# Mutating a nanobody against a KOW motif-containing protein

The target is a KOW motif-containing protein from Geodermatophilaceae, or possibly one domain of it: MTDFVDYRGQPIAVDDRIRIAPTRTRRGVPAYLGGEEGRVVSLGRSKVTVVLDRYPDRPWVVPPDVLARVAGSSS

The starting binder is a nanobody of 117 residues: QWQLVESGGGLVQAGGSLRLSCTASGFTFSDYIFGWYRQTAGNEREWVAFIVDSGFTNYADSVKGRFTISRDNAKNTVYLQMNSLKPEDTAVYYCAAQSRDGNDQSWGQGTPVTVSS

In silico complex, binder last:
Amino acid sequence: MTDFVDYRGQPIAVDDRIRIAPTRTRRGVPAYLGGEEGRVVSLGRSKVTVVLDRYPDRPWVVPPDVLARVAGSSS
Amino acid sequence: QWQLVESGGGLVQAGGSLRLSCTASGFTFSDYIFGWYRQTAGNEREWVAFIVDSGFTNYADSVKGRFTISRDNAKNTVYLQMNSLKPEDTAVYYCAAQSRDGNDQSWGQGTPVTVSS
């Protein structure tokens, strides 16, 4: 029953497009990732796993409140 | 404390197949993300594939269609099925693990693979 929401309170689900919010990077979410876009590939207990478009070689595990859900999944 | 042990490497002719295994101990395997990497002498480690705790997989372009990563959570084992092997696949193959709660990676000791023409 864990609802994952982005930094603005928007719901996050697997396959959603997201961006690392540049102003929310912190320990565990390095600053060079700020602004990078990707998709959610897994939801954990308290964090989400994302794959970033420019860093396809590694998934990143981040708190949901460093993310902004983006309109890439809307038609 | 936990460990990763790779196995299944060896010598194989081009066009052949090998299956690599990576057995993990000391942690809750199903909560972990795993990757395979390879390295040749004088070069940086090259990413090959990863499998996420949810089952999502991704592959380097050089191996797509030939290699398949999979996991067996009951056996705490990750596999890399390598088909249609080429001499350029010759490398030491490493397994890496990352928890879904963090971004630190742990590495095995590697298993050598030699593909002869």
């Amino acid at each position: 029953m864990t609802d994952f929401v982005d930094y603005r309170g928007q719901p996050i689900a697997v396959d959603d497009r997201i961006r690392i919010a540049p102003t929310r990077t912190r320990r565990g979410v390095p600053a060079y990732l700020g602004g990078e876009e990707g998709r959610v590939v897994s939801l954990g207990r308290s964090k989400v796993t994302v794959v970033l478009d420019r860093y396809p070689d590694r998934p990143w595990v981040v708190p949901p409140d460093v993310l902004a859900r983006v309109a890439g999944s809307s038609s | 404390q936990w460990q990763l042990v790779e196995s299944g490497g060896g010598l194989v002719q081009a066009g052949g197949s090998l299956r690599l295994s990576c057995t993990a101990s000391g942690f809750t395997f199903s909560d972990y993300i795993f990757g395979w990497y390879r390295q040749t002498a004088g070069n940086e480690r090259e990413w090959v594939a990863f499998i996420v705790d949810s089952g999502f997989t991704n592959y380097a372009d050089s191996v797509k269609g030939r290699f398949t990563i999979s996991r067996d959570n009951a056996k705490n084992t990750v596999y890399l099925q390598m088909n249609s092997l080429k001499p350029e696949d010759t490398a030491v193959y490493y397994c890496a693990a990352q928890s879904r709660d963090g971004n630190d990676q742990s590495w095995g000791q590697g298993t050598p693979v030699t593909v002869s023409s």

The site spans target strand residues such as V41, S42, V51, W60 and V61, along with the loops G44 to K47 and P56 to P59. Numbering runs sequentially along each chain and follows no antibody scheme. All structures and binding effects here are computed, not measured in a laboratory.

Each variant is built on, and compared with, the best design so far, called the template.

## 1. I33Y

Binder I33, in CDR1, rests against target P59. Is complex formation favoured or disfavoured by I33Y?

It is predicted to be disfavoured. Y33 still meets P59, but binder V52 loses target V41 and binder R100 loses target G44. The long aromatic side chain may shift the surrounding fit.

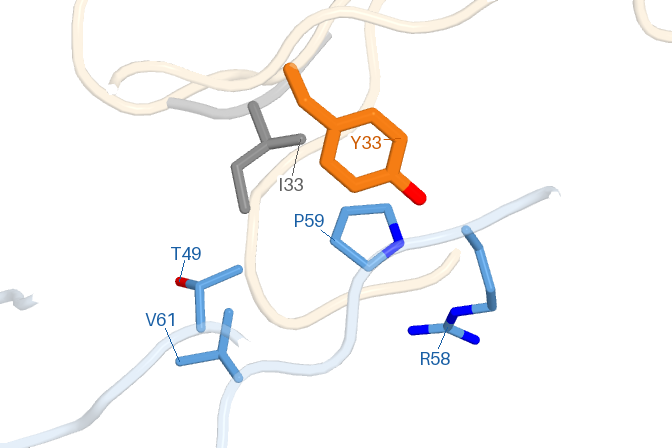
I33Y beside target T49, R58, P59 and V61, with the old side chain gray, the new one orange and target residues blue. Throughout, dashed lines are the polar contacts of just the one model drawn; some don't hold up in repeat predictions, and the text doesn't count them.

## 2. V52S

Binder V52, in CDR2, touches target V41 and P59. What impact does V52S have on binding strength?

Predicted binding strength decreases. The variant cannot be placed reliably on the target, but a small polar serine is probably a poor partner for two nonpolar side chains.

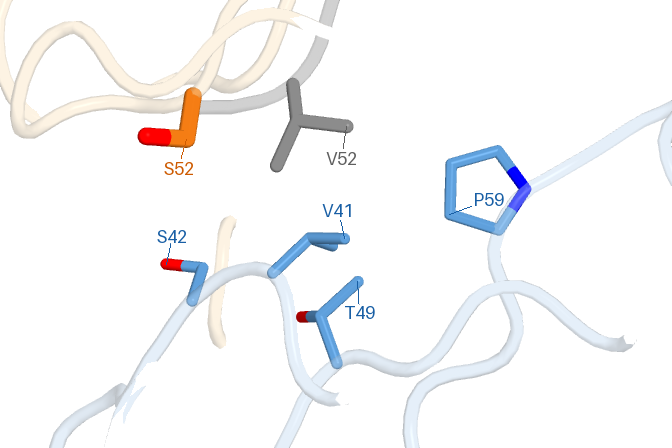
V52S with target V41, S42, T49 and P59.

## 3. F50N

Binder F50, in CDR2, lies against target V51, D57, R58 and P59. How does the F50N variant bind compared with the template?

It is predicted to bind far more weakly. No dependable bound arrangement emerges. A short amide presumably cannot cover the surface that the phenyl ring does.

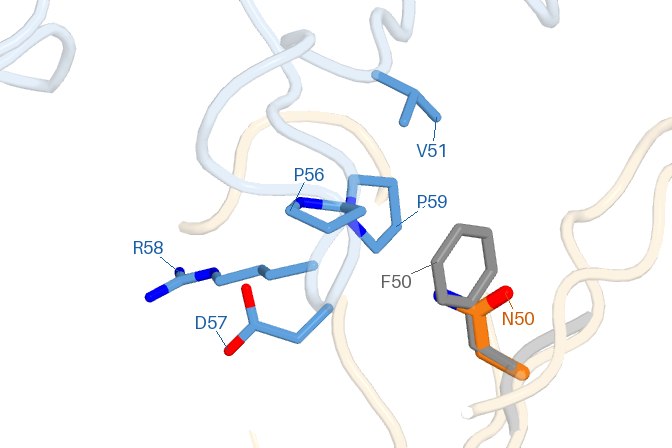
F50N, laid onto the template's pose, with target V51 and P56 to P59.

## 4. F50I

F50I puts a branched hydrocarbon in place of the same ring, which spans target V51 and D57 to P59. Does it strengthen binding?

No, modelled binding gets much weaker, and the variant's placement is uncertain. Being hydrophobic is apparently not enough here; the ring's size and flat shape probably matter too.

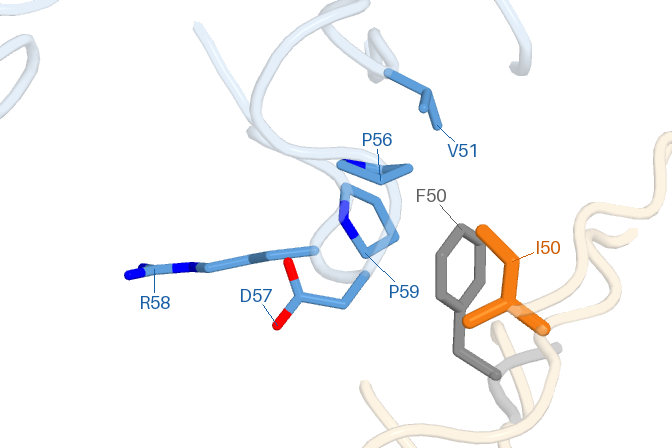
F50I with target V51 and P56 to P59.

## 5. F50Y and N103T

Binder F50 covers the patch around target P59. Binder N103, in CDR3, makes backbone-involving hydrogen bonds with target G28, R58 and V61, and leans on W60 and V61. After F50Y and N103T, does binding go down?

Yes, predicted binding goes down, and the new contacts cannot be assigned. The added hydroxyl may crowd the patch, or threonine may miss asparagine's partners, but the pair does not separate these possibilities.

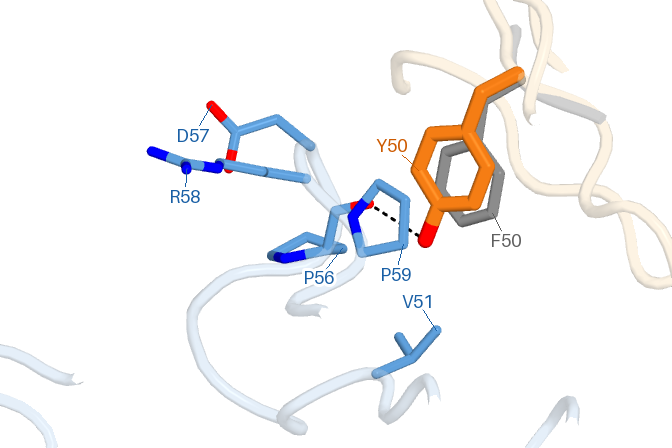
F50Y with target V51 and P56 to P59.

## 6. D101E and G102R

In CDR3, binder D101 hydrogen-bonds through its backbone to target K47, while G102 only grazes target V61. Does the variant with D101E and G102R enhance binding?

Yes, it enhances predicted binding, and both mutations enter the template. E101 keeps the K47 bond and adds hydrogen bonds to the backbones of target R45 and S46 and to the S46 side chain. R102 hardly engages V61. Elsewhere, binder Q98 bonds to target R58, binder F56 meets target V51, and binder R100 is no longer near the like charge of target R45. Glutamate's extra reach is a plausible reason, though neither mutation is tested alone.

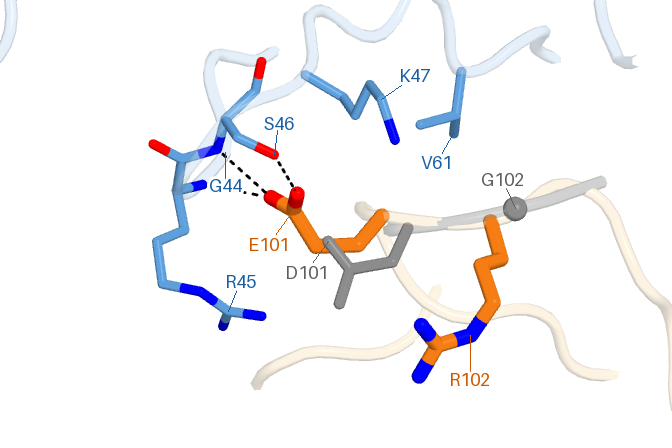
D101E and G102R with target G44 to K47 and V61.

## 7. R102Y

Binder R102 makes only glancing contact with target V61. Is complex formation favoured or disfavoured by R102Y?

Neither; predicted formation is essentially unaffected, and the template keeps R102. Tyrosine also just brushes V61, which suggests that the interface does not depend on arginine's charge here.

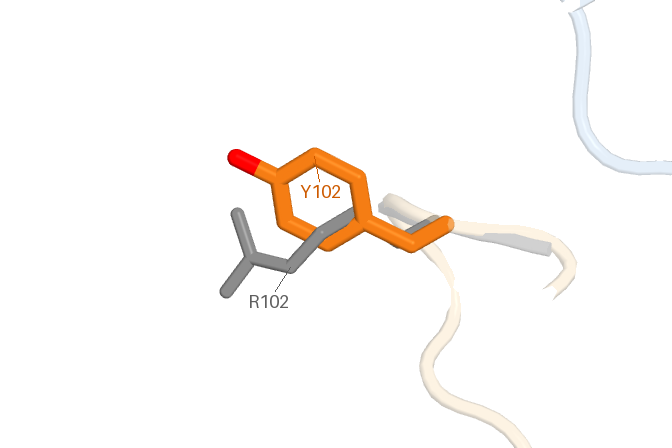
R102Y, with no target residue near enough to be drawn.

## 8. S54N

Binder S54, in CDR2, hydrogen-bonds to the backbone of target V41. What impact does S54N have on binding strength?

Computed binding strength is about the same, so S54 stays. N54 makes the same bond, although contacts from binder V52 to target P59 and binder F56 to target V51 lapse. A compact polar amide seems able to stand in for the hydroxyl.

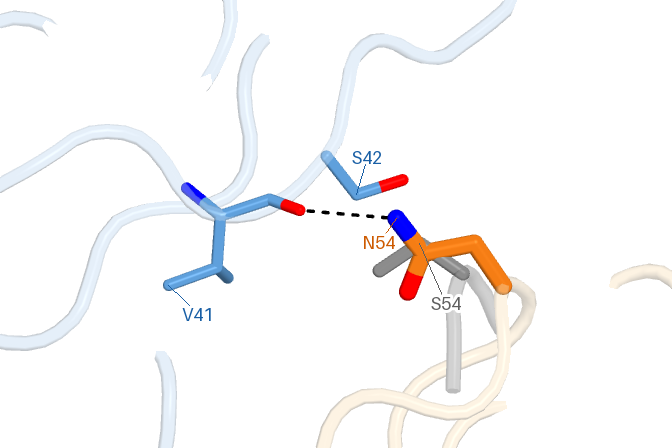
S54N with target V41 and S42.

## 9. N58R

Binder N58, in CDR2, hydrogen-bonds to the backbone of target P56. How does the N58R variant bind compared with the template?

It is predicted to bind more tightly, and N58R is carried forward. The arginine lies against P56 and bonds to the backbone of target L52. Its length probably lets it pack along the loop while its polar tip reaches the strand.

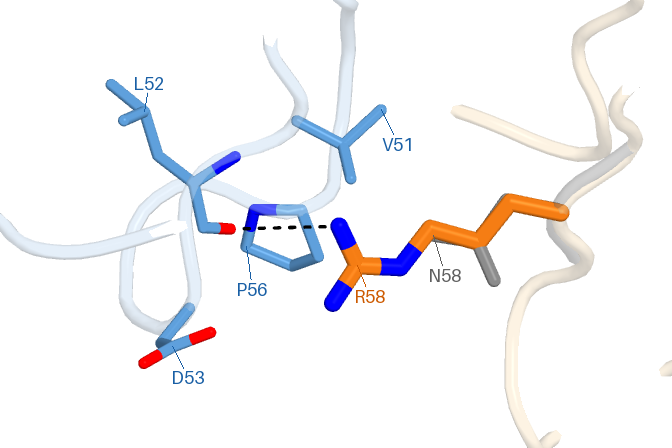
N58R with target V51, L52, D53 and P56.

## 10. S54L

S54L replaces the binder serine that bonds to the backbone of target V41 with a larger, nonpolar residue. Does it strengthen binding?

No, predicted binding gets weaker. L54 finds no lasting partner, binder D53 loses its bond to target S42, and binder R58 loses target L52 and P56. Binder R100 picks up S42 instead. Leucine's side chain cannot hydrogen-bond, and losing that link may loosen this part of CDR2.

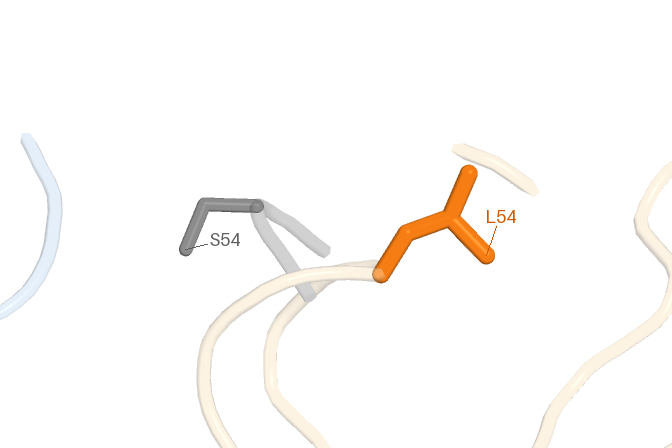
S54L, with the old binder laid onto the new pose and no target residue near enough to be drawn.

## 11. S54G and Q98Y

Binder S54 bonds to the backbone of target V41, and binder Q98, in CDR3, bonds to target R58. After S54G and Q98Y, does binding go down?

Yes, it is predicted to fall sharply, with no trustworthy picture of the complex. Glycine removes a hydroxyl and adds flexibility, while tyrosine replaces an amide with a bulky ring. Either or both could be responsible.

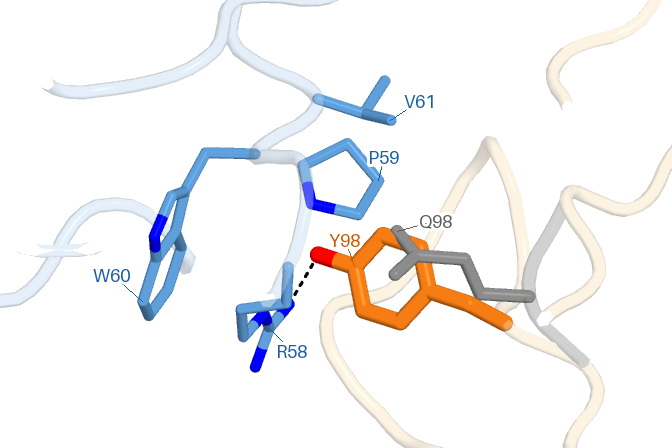
Q98Y with target R58, P59, W60 and V61.

## 12. Q98T

Q98T shortens the binder side chain that hydrogen-bonds to target R58 while keeping it polar. Does this variant enhance binding?

No, it greatly reduces predicted binding. T98 scarcely reaches target R58, and binder R100 and E101 lose their packing against target G44 and K47, respectively. Glutamine's length seems necessary for the bond, which may in turn steady CDR3.

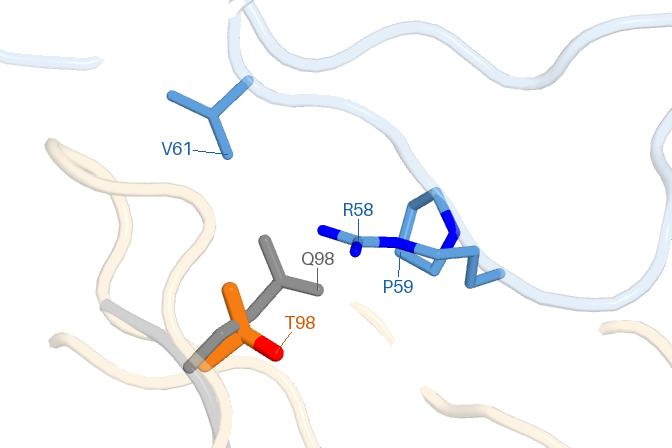
Q98T with target R58, P59 and V61.

## 13. S54K

S54K puts a long, positive side chain where the binder's serine bonds to the backbone of target V41. Is complex formation favoured or disfavoured?

It is disfavoured in the prediction. K54 holds no stable contact, and binder D53 and R58 lose the same partners as with leucine. Binder R58 also ends up near the like charge of target R39. Since asparagine is tolerated, the shared problem is probably the missing V41 bond.

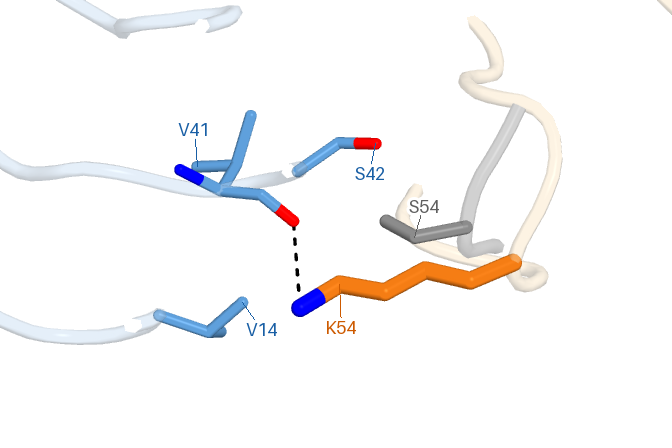
S54K with target V14, V41 and S42.

## 14. I33V

I33V trims one carbon from the binder side chain that rests on target P59. What impact does it have on binding strength?

Predicted binding strength decreases. V33 still touches P59, while binder E101 loses its packing against target K47 and binder F56 gains target R39. These contacts do not clearly explain the result.

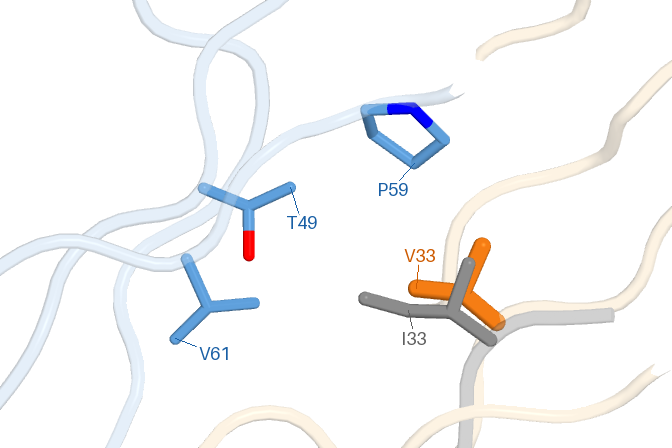
I33V with target T49, P59 and V61.

## 15. D53L and N103F

Binder D53 hydrogen-bonds to target S42, while binder N103 bonds to target G28, R58 and V61 and sits against W60. How does the variant with D53L and N103F bind compared with the template?

It is expected to bind far more weakly, and its position on the target is unresolved. Neither new side chain can hydrogen-bond, a likely cause, but the loss cannot be divided between them.

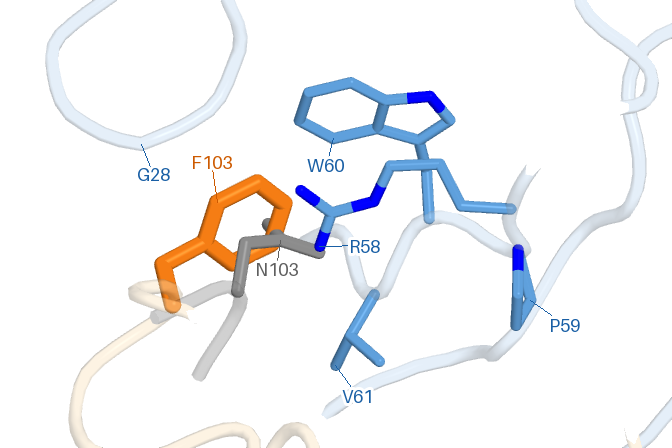
N103F, laid onto the template's pose, with target G28 and R58 to V61.

## 16. F50V

F50V places a small, branched side chain where the binder's ring meets target V51, D57, R58 and P59. Does it strengthen binding?

No, computed binding gets much weaker. Of those partners, V50 retains only P59. Binder I33 and V52 both lose P59, and the bond from binder Q98 to target R58 disappears. The ring appears both to fill this patch and to position its neighbours.

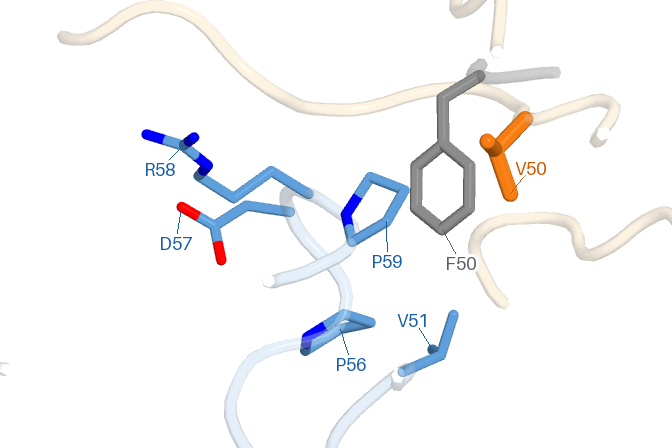
F50V with target V51 and P56 to P59.

## 17. I33H

I33H swaps the binder isoleucine that lies on target P59 for a polar ring. Does binding go down?

No, predicted binding goes up instead, and this variant becomes the template. H33 keeps P59 and both packs against and hydrogen-bonds to target T49. Binder Q98 gains a bond to the P59 backbone. Histidine seems to place a polar atom at a suitable distance from T49, which neither tyrosine nor valine bonds to.

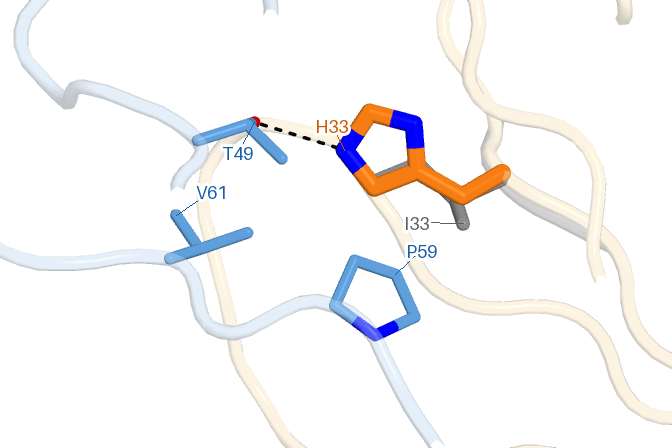
I33H with target T49, P59 and V61.

## What this target wants

The best design carries I33H, N58R, D101E and G102R, and is predicted to bind far better than the start: QWQLVESGGGLVQAGGSLRLSCTASGFTFSDYHFGWYRQTAGNEREWVAFIVDSGFTRYADSVKGRFTISRDNAKNTVYLQMNSLKPEDTAVYYCAAQSRERNDQSWGQGTPVTVSS

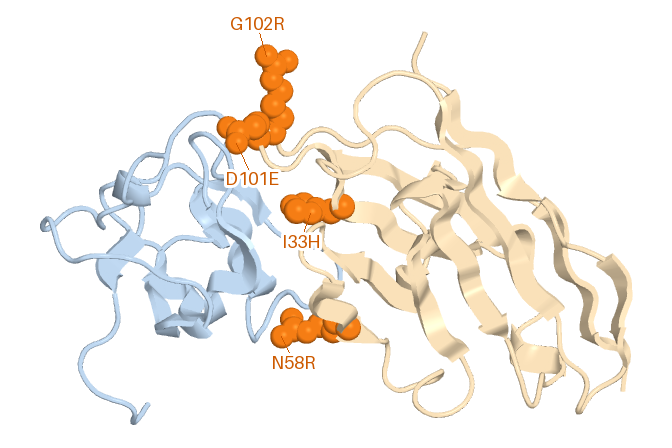
The final complex, with the target pale blue, the binder pale orange and side chains that differ from the start as orange spheres.

The predictions favour a closely packed centre around target V51 and P56 to P59. Binder position 50 prefers phenylalanine, flanked by nonpolar V52 and aromatic W47 and F56. Histidine suits binder position 33, where it combines packing on target P59 with a bond to T49.

Around that centre, they favour hydrogen bonds, many to the target's backbone. In CDR2, binder D53 pairs with target S42, serine or asparagine at 54 with target V41, and arginine at 58 with target L52. In CDR3, glutamine at 98 reaches target R58 and P59, glutamate at 101 holds the target's R45 to K47 loop, and asparagine at 103 links target G28, R58 and V61. Binder positions 53, 101 and 103 change only in double mutants, so their individual weight is less certain. Position 102 accepts arginine or tyrosine about equally.

Above all, the predictions argue against smaller, nonaromatic side chains at binder position 50 and against shortening Q98. They also disfavour serine at 52, leucine or lysine at 54, tyrosine or valine at 33, and making 53 and 103 hydrophobic together.